The starting design was an antibody Fv against the glycine cleavage system H protein of Mesomycoplasma dispar.

Target: MQKVANFMIIEQNNEIFTVYLTAELQDDLGTIGFLKFINKKKFEKNEIFAKIEASKTVFSLKTPLKCEVIEFNEAALKNPKILNSHNPEENWLFKAKKIDQIEFDALEDF

Starting Fv: VH: EVQLQQPGPVLVKPGPSVKISCKASGFPSFIPAFHWVKQSHGKSLEWIGLVVHQDGDAYYNQQFKGKATLTVDTSSSTAYMDLNSLTSEDSAVYYCTRPGSSGRHRTVWGTGTTVTVSS VL: QIVLTQSPALMAASPGEKVTITCSVSSSVYSDDLHWYQQKSETSPKPWIYGTSKLVSGVPVRFSGSGSGTSYSLTISSMEAEDAATYYCQQPESPRYTFGGGTKLEIK

Folding the sequences together gives this model.
């Protein structure tokens, strides 16, 4: 099940949610050259979790919902350009749990 | 038609400041940032910095920190550049620009504003 | 900072001649991020070639671009008088833009 919010795709698989950039945001950012994740696990709705520097702009990514991060994509820290890829095995931002199902279901379908 | 509109030429005295606008119109999509570029007569282009549309944060070329201040009014889609402490070295054409995507939207440059600081 | 060095700084060509101008980049860049602008007297720079080789809509097909890594070029297959202008290369990495010094192309 995939939803869209805050320029990102949120994909649910059971209790695990995987977050990706939308293709539109990938294009609006341009080539991503720098990525920093905020060093914590619990985020409130609309809280900044990452900063991106790219060829067209600098952009702060905000969580669409309150969540607890299981894992940030460490490969993207070493090679930020993989976030411009179309390969979902490498272009994900983070995986999370403890997202409220009612709030998730209310998001716009992808 | 997609445009970045800037004011016409200005003549100013050394010392005070000048504020230059860049009004976006005709854009069908999100404008992620406004960039500013300086071109002195007979010289190449120098990147001044950008202002992010999302939150109004500005990022500067080190050479222009303290000289330029970049702001944006998101409600009117208008970016501004303030140049302070004007000297003759600030005499130039100043452009705003919005970078394009890979063929769906081309890069757009403003009409340019010539600033002449009288000696 | 990524430095772009254009060569030559100034050149002239007769109608019909092939023209090549080069842009040397101090650190490797992605080809999608190397752009060219045409600027004529008293006008703003016009996007001309983007992503190394892609022509902006309306640019004559006699123009082409090529390159990768640290070496890029703009080529005009057959010079026309209207092609007299200054050409700039540009890179936008992170997004600390830098521009080449320009190549002024004149008609003989």
């Amino acid at each position: 099940m995939q939803k869209v919010a805050n320029f990102m795709i949120i994909e649910q698989n059971n209790e695990i949610f995987t977050v990706y950039l939308t293709a539109e945001l990938q294009d609006d950012l341009g080539t991503i050259g720098f990525l920093k994740f905020i060093n914590k696990k619990k985020f409130e709705k609309n809280e900044i979790f990452a900063k991106i520097e790219a060829s067209k702009t600098v952009f702060s990514l905000k969580t669409p919902l309150k969540c607890e991060v299981i894992e940030f994509n460490e490969a993207a820290l070493k090679n930020p350009k993989i976030l411009n890829s179309h390969n979902p095995e490498e272009n994900w931002l983070f995986k999370a749990k403890k997202i409220d199902q009612i709030e998730f279901d209310a998001l716009e379908d992808f | 038609e997609v445009q970045l509109q800037q004011p016409g030429p200005v003549l100013v005295k050394p010392g005070p400041s000048v504020k230059i606008s860049c009004k976006a119109s005709g854009f069908p999509s999100f404008i992620p940032a406004f960039h500013w570029v300086k071109q002195s007569h007979g010289k190449s282009l120098e990147w001044i910095g950008l202002v992010v549309h999302q939150d109004g944060d500005a990022y500067y070329n080190q050479q222009f920190k303290g000289k330029a201040t970049l702001t944006v009014d998101t409600s009117s889609s208008t970016a501004y550049m303030d140049l302070n402490s004007l000297t003759s070295e600030d005499s130039a054409v100043y452009y705003c620009t919005r970078p394009g995507s890979s063929g769906r939207h081309r890069t757009v440059w403003g009409t340019g504003t010539t600033v002449t600081v009288s000696s | 900072q990524i430095v772009l060095t254009q060569s030559p700084a100034l050149m002239a060509a007769s109608p019909g001649e092939k023209v090549t101008i080069t842009c040397s980049v101090s650190s490797s860049v992605y080809s999608d991020d190397l752009h060219w602008y045409q600027q004529k007297s008293e006008t703003s720079p016009k996007p001309w070639i983007y992503g190394t080789s892609k022509l902006v809509s309306g640019v004559p097909v006699r123009f082409s671009g090529s390159g990768s890594g640290t070496s890029y070029s703009l080529t005009i297959s057959s010079m026309e008088a209207e092609d007299a202008a200054t050409y700039y290369c540009q890179q936008p990495e992170s997004p600390r833009y830098t521009f080449g010094g320009g190549t002024k192309l004149e008609i003989k």

Numbering runs sequentially along each chain. Binder residues are marked heavy or light, and the rest belong to the target. All structures and effects on binding described here came from computational prediction, with nothing measured in a lab.

The Fv sat over the target stretch from K51 to S60. Heavy H35, P99 and G100 held K56, light P92, P95 and Y97 gathered around S55, and heavy CDR2 covered V58 through S60. On the flanks, heavy F30 lay against D28 and F59, heavy R104 paired with D27, and light Y30 rested on T31 and K81.

## Variant 1: heavy D57E/light P95Y

Predicted affinity following heavy D57E/light P95Y turned out higher. The proline in light CDR3 had contacted S55, T57 and V58. Tyrosine traded S55 for E53 and added a main-chain hydrogen bond with A54, plausibly using the backbone NH that proline lacks. Heavy D57 had only grazed K51, and the glutamate found no steady partner. Elsewhere, heavy Q54 settled against S60, while light Y97 lost its bond to S55.

The contacts pointed toward the light chain mutation, but neither was tested alone. Both were kept in the new parent, the best design so far.

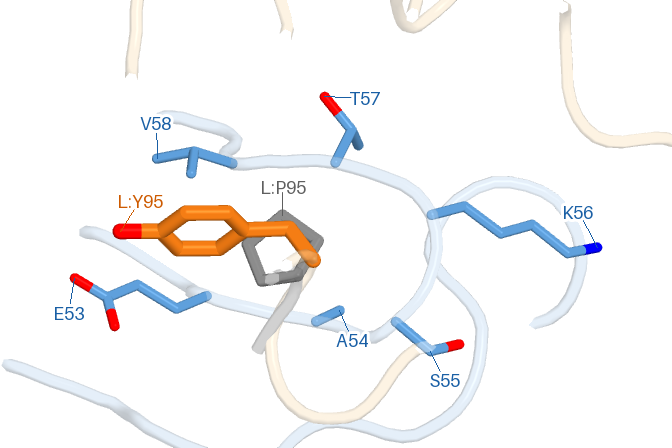
Light P95Y beside target residues E53 to V58, with the old side chain gray, the new one orange and the target residues blue. Throughout, dashed lines are the polar contacts of just the one model drawn; the text counts only contacts that most of the models share.

## Variant 2: light Y95S

Modelled binding by the light Y95S variant resembled that of the parent. Serine gave up the ring's contacts with E53 and V58, but kept the main-chain bond to A54 and added hydrogen bonds to the backbone of A54 and T57. Light Y97 regained S55, while heavy S101 lost its bond to D28. A small polar residue apparently could make up in hydrogen bonding what it lost in packing. The parent kept tyrosine.

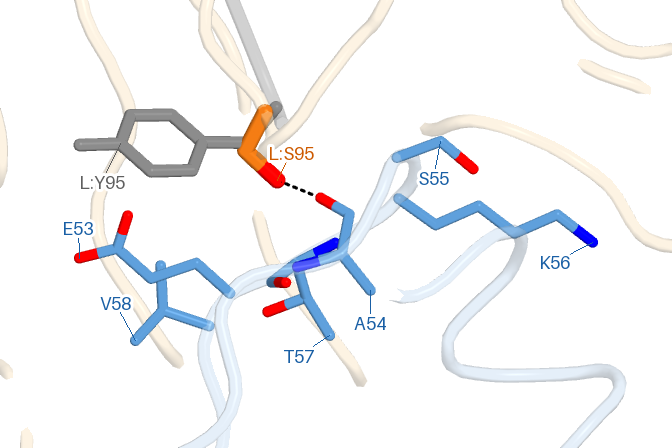
Light Y95S with target residues E53 to V58.

## Variant 3: heavy F30N

Applied to this binder, heavy F30N was predicted to be neutral for binding. The phenylalanine in heavy CDR1 had lain against F7, D28 and F59, whereas asparagine only brushed E24. Since so much contact could go without a penalty, the ring was probably contributing little on balance. The mutation was not carried forward.

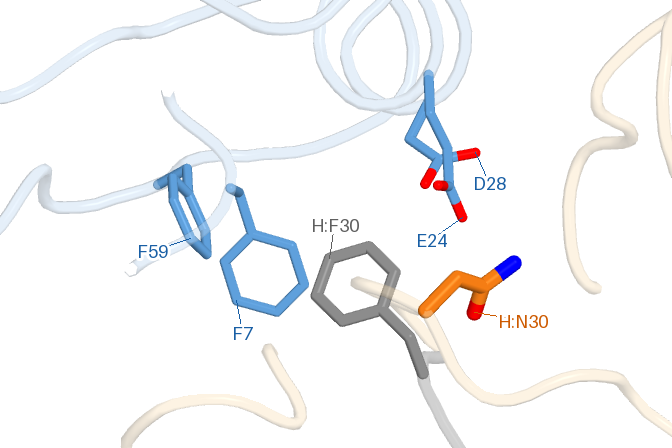
Heavy F30N near target F7, E24, D28 and F59.

## Variant 4: heavy I31V/V52T

Computed affinity rose following heavy I31V/V52T. Neither isoleucine nor valine at heavy 31 had a steady target contact, and threonine at heavy 52 in CDR2 met V58 just as valine had. The new interactions were elsewhere: heavy E57 formed a salt bridge with K51 and light R96 with E53, while light Y95 slipped off T57.

These modest substitutions may have let the loops settle so that the charges paired, though their separate effects were unknown. This variant became the parent.

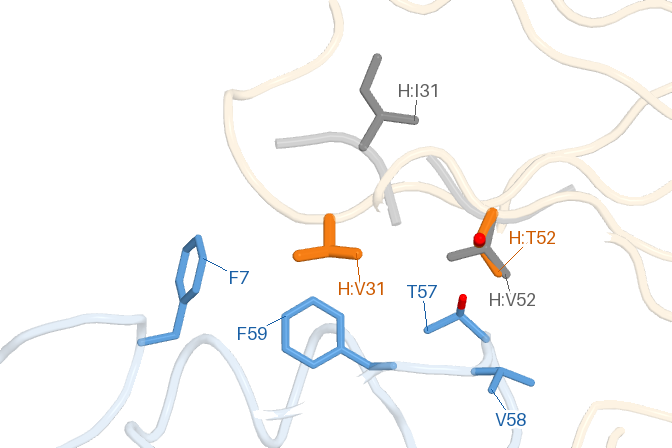
Heavy I31V and V52T with target F7, T57, V58 and F59.

## Variant 5: heavy Q54A/S102V

Predicted binding by the heavy Q54A/S102V variant trailed far behind the parent's. Heavy Q54 had stretched across F59 and S60 and hydrogen bonded to the S60 backbone, none of which alanine could reach. In heavy CDR3, S102 had hydrogen bonded to D27, which valine merely skimmed. The salt bridge from light R96 to E53 also disappeared. Both mutations removed polar contacts, so either could have been responsible, and neither was kept.

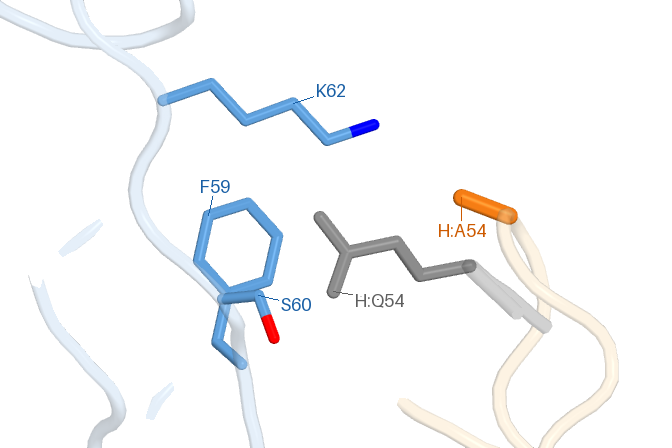
Heavy Q54A opposite target F59, S60 and K62.

## Variant 6: heavy G103K

Heavy G103K was predicted to make little difference to binding. This CDR3 glycine had no lasting contact with the target. Lysine came just within reach of D27 without forming a salt bridge, and heavy S101 lost its bond to D28. Simply placing a positive charge near the acidic helix seemed insufficient, and the parent stood.

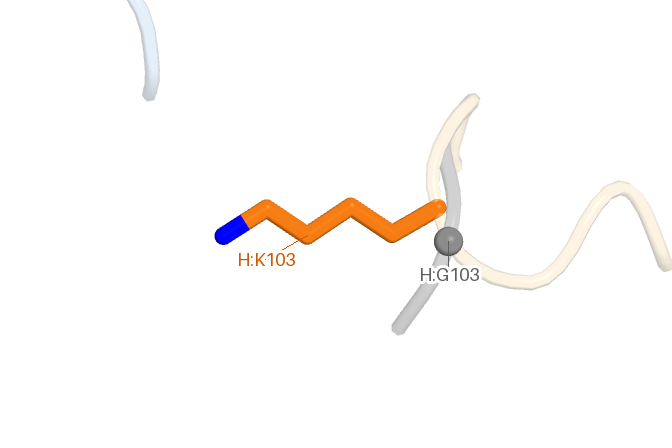
Heavy G103K, with no target residue close enough to be drawn.

## Variant 7: heavy F30I

Following heavy F30I, modelled affinity came out higher. The phenylalanine had been touching F7 and D28, while isoleucine made no steady contact of its own. Its neighbours gained instead: heavy S29 hydrogen bonded to D28, and heavy V31 nestled against L25 and D28.

The likely explanation was that heavy CDR1 fitted the helix better with isoleucine here. Asparagine had also removed the ring, without benefit, so either the branched side chain or the intervening heavy I31V/V52T probably mattered too. Heavy F30I joined the parent.

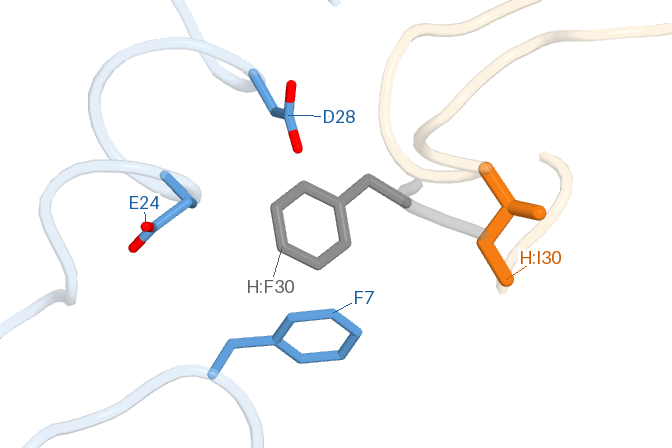
Heavy F30I near target F7, E24 and D28.

## Variant 8: light D32S

Computed binding by the light D32S variant roughly matched the parent's. The aspartate in light CDR1 had made only glancing contact with K81, and serine was just as marginal against T31. The charge at this edge position seemed dispensable, but with nothing gained, aspartate stayed.

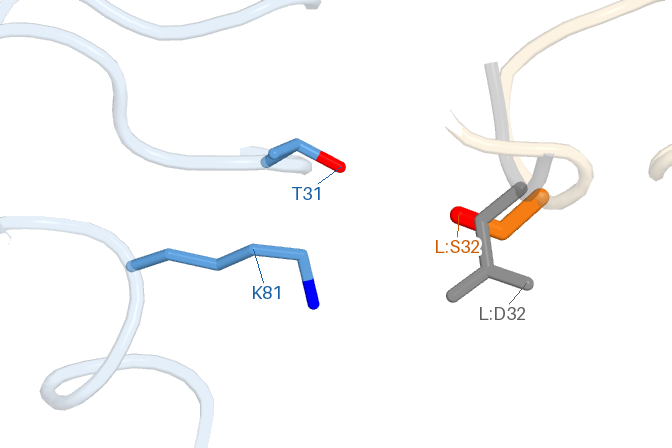
Light D32S with target T31 and K81.

## Variant 9: heavy A33V/S102I

Heavy A33V/S102I was predicted to be detrimental to binding. Heavy A33 had touched T57 and made a main-chain hydrogen bond with K56, and valine kept only the T57 contact. The rest of the loop shifted as well: heavy I30 met F7, E24 and L25, but heavy V31 lost F7 and its bond to T57, and heavy P32 left D28. Heavy 102 remained at the fringe of D27.

Extra bulk at heavy 33 may have displaced CDR1, although the pairing left that unproven. Both mutations were dropped.

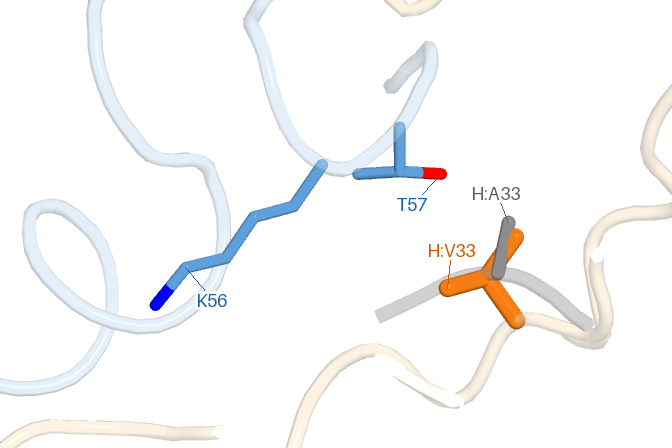
Heavy A33V against target K56 and T57.

## Variant 10: heavy Q54M/light P92H

Expected affinity following heavy Q54M/light P92H was much lower. Methionine found F7 and F59 but could not reproduce the glutamine's hydrogen bond to S60. Histidine kept the proline's contact with S55 and added a bond to its backbone, and heavy D55 paired with K62.

Against those gains, heavy V31 and A33 lost their backbone bonds to T57 and K56, and light R96 parted from E53. The new contacts apparently could not pay for disturbing the central ones. The parent was retained.

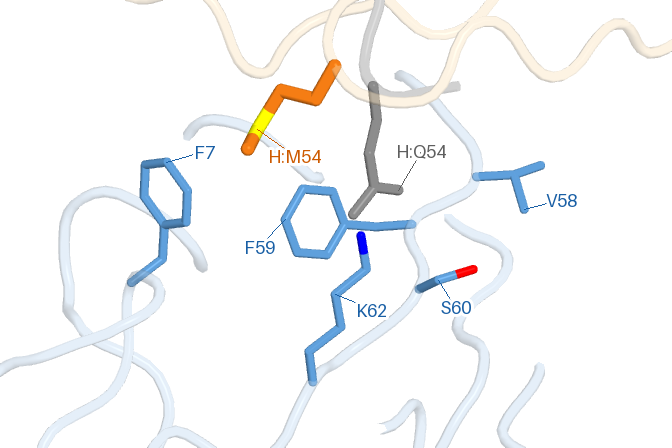
Heavy Q54M among target F7, V58, F59, S60 and K62.

## Variant 11: heavy R104F/light Y97F

Modelled binding by the heavy R104F/light Y97F variant fell far short of the parent's. The arginine, by now paired with D28, gave way to a ring lying against S55 and K56. Light Y97 lost the hydroxyl that had bonded to the S55 backbone. Heavy V31 and A33 again lost their backbone bonds. Hydrophobic contact seemed a poor substitute for these polar CDR3 interactions, though the cost could not be divided between the mutations. Neither went forward.

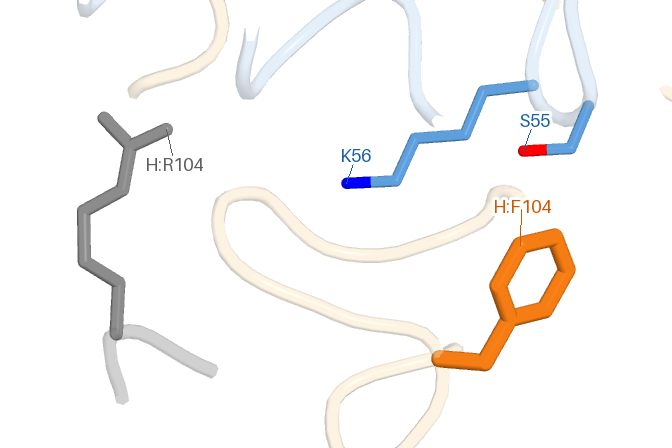
Heavy R104F near target S55 and K56, with the old binder laid onto the new pose.

## Variant 12: light Y95D

On this parent, light Y95D was predicted to be strongly detrimental to binding. Aspartate still touched V58, but lost the main-chain bond to A54 and put a negative charge beside E53. Heavy S101 and R104 also let go of D28, and heavy V31 lost its bond to T57. Serine had been tolerated here in an earlier parent, so charge repulsion was a likelier cause than the missing ring. Tyrosine stayed.

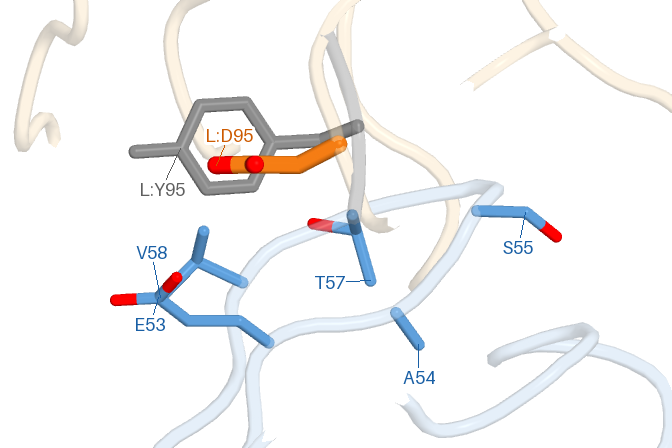
Light Y95D with target E53, A54, S55, T57 and V58.

## Variant 13: heavy S102F/light P92I

Predicted affinity dropped sharply following heavy S102F/light P92I. Phenylalanine only grazed D27, as serine did in this parent, and isoleucine met S55 as proline had. Heavy V31 lost its backbone bond to T57, but the contacts did not explain so large a drop. The variant was set aside.

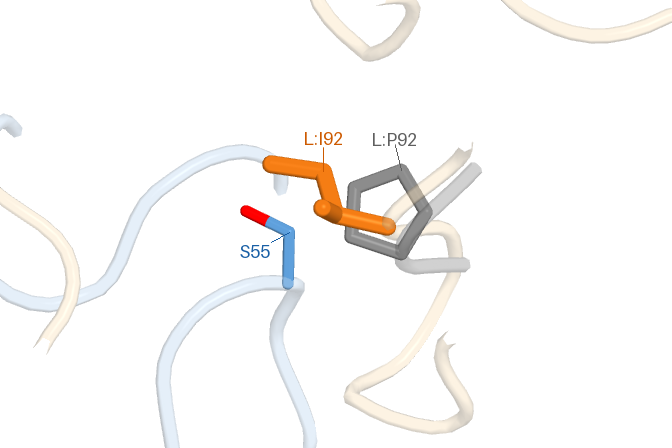
Light P92I next to target S55.

## Variant 14: light Y30D/P92D

Computed binding by the light Y30D/P92D variant trailed that of the parent. Light 30 exchanged the ring's contacts with T31 and K81 for a salt bridge to K81, while light 92 stayed against S55. Meanwhile, heavy R104 lost D28, light R96 lost E53, and heavy V31 lost its bond to T57. The new ion pair probably did not offset those losses, and the pair of mutations was discarded.

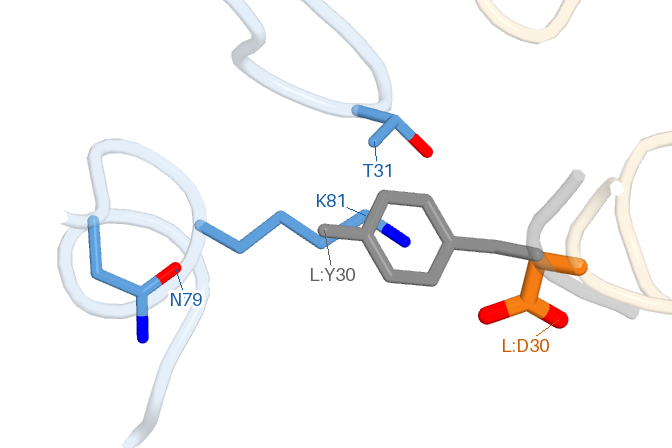
Light Y30D near target T31, N79 and K81.

## Variant 15: heavy V31T

Heavy V31T was predicted to weaken binding. Valine had fitted among F7, L25, D28 and F59, with its backbone bonded to T57. Threonine retained only D28 and F59. The two side chains have nearly the same shape, so the result suggested that this hydrophobic patch preferred a methyl group to a hydroxyl. Valine was kept.

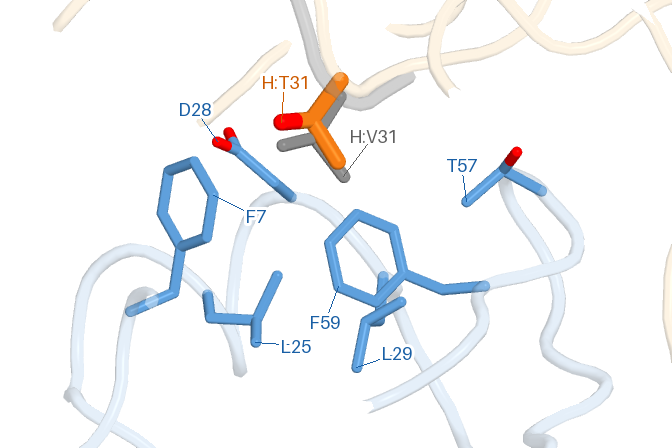
Heavy V31T among target F7, L25, D28, L29, T57 and F59.

## The resulting design and what the target favored

The best design was variant 7, carrying heavy F30I/I31V/V52T/D57E and light P95Y. It was predicted to bind far better than the start, and its interface was modelled with confidence.

Final Fv: VH: EVQLQQPGPVLVKPGPSVKISCKASGFPSIVPAFHWVKQSHGKSLEWIGLVTHQDGEAYYNQQFKGKATLTVDTSSSTAYMDLNSLTSEDSAVYYCTRPGSSGRHRTVWGTGTTVTVSS VL: QIVLTQSPALMAASPGEKVTITCSVSSSVYSDDLHWYQQKSETSPKPWIYGTSKLVSGVPVRFSGSGSGTSYSLTISSMEAEDAATYYCQQPESYRYTFGGGTKLEIK

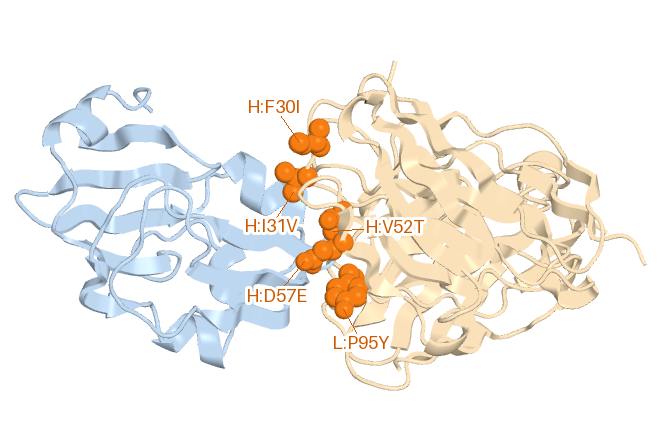
The final complex, with the target pale blue, the binder pale orange and side chains that differ from the start as orange spheres.

The predictions favored a binder that hydrogen bonded to the target backbone between A54 and S60. That meant a small residue at heavy 33, histidine at heavy 35, glutamine at heavy 54, tyrosine at light 97, and an uncharged residue with a free backbone NH, such as tyrosine or serine, at light 95. They also favored valine at heavy 31 against F7, L25 and F59, with isoleucine beside it at heavy 30. Around that core, heavy E57, heavy R104 and light R96 complemented the charges of K51, D28 and E53, and light Y30 covered T31 and K81.

The clearest things to avoid were an acid at light 95 and a polar side chain at heavy 31. Every replacement of heavy Q54, heavy S102 or light P92 also fared worse, though always alongside another mutation. New contacts generally did not rescue predicted binding when they came at the expense of the central hydrogen bonds.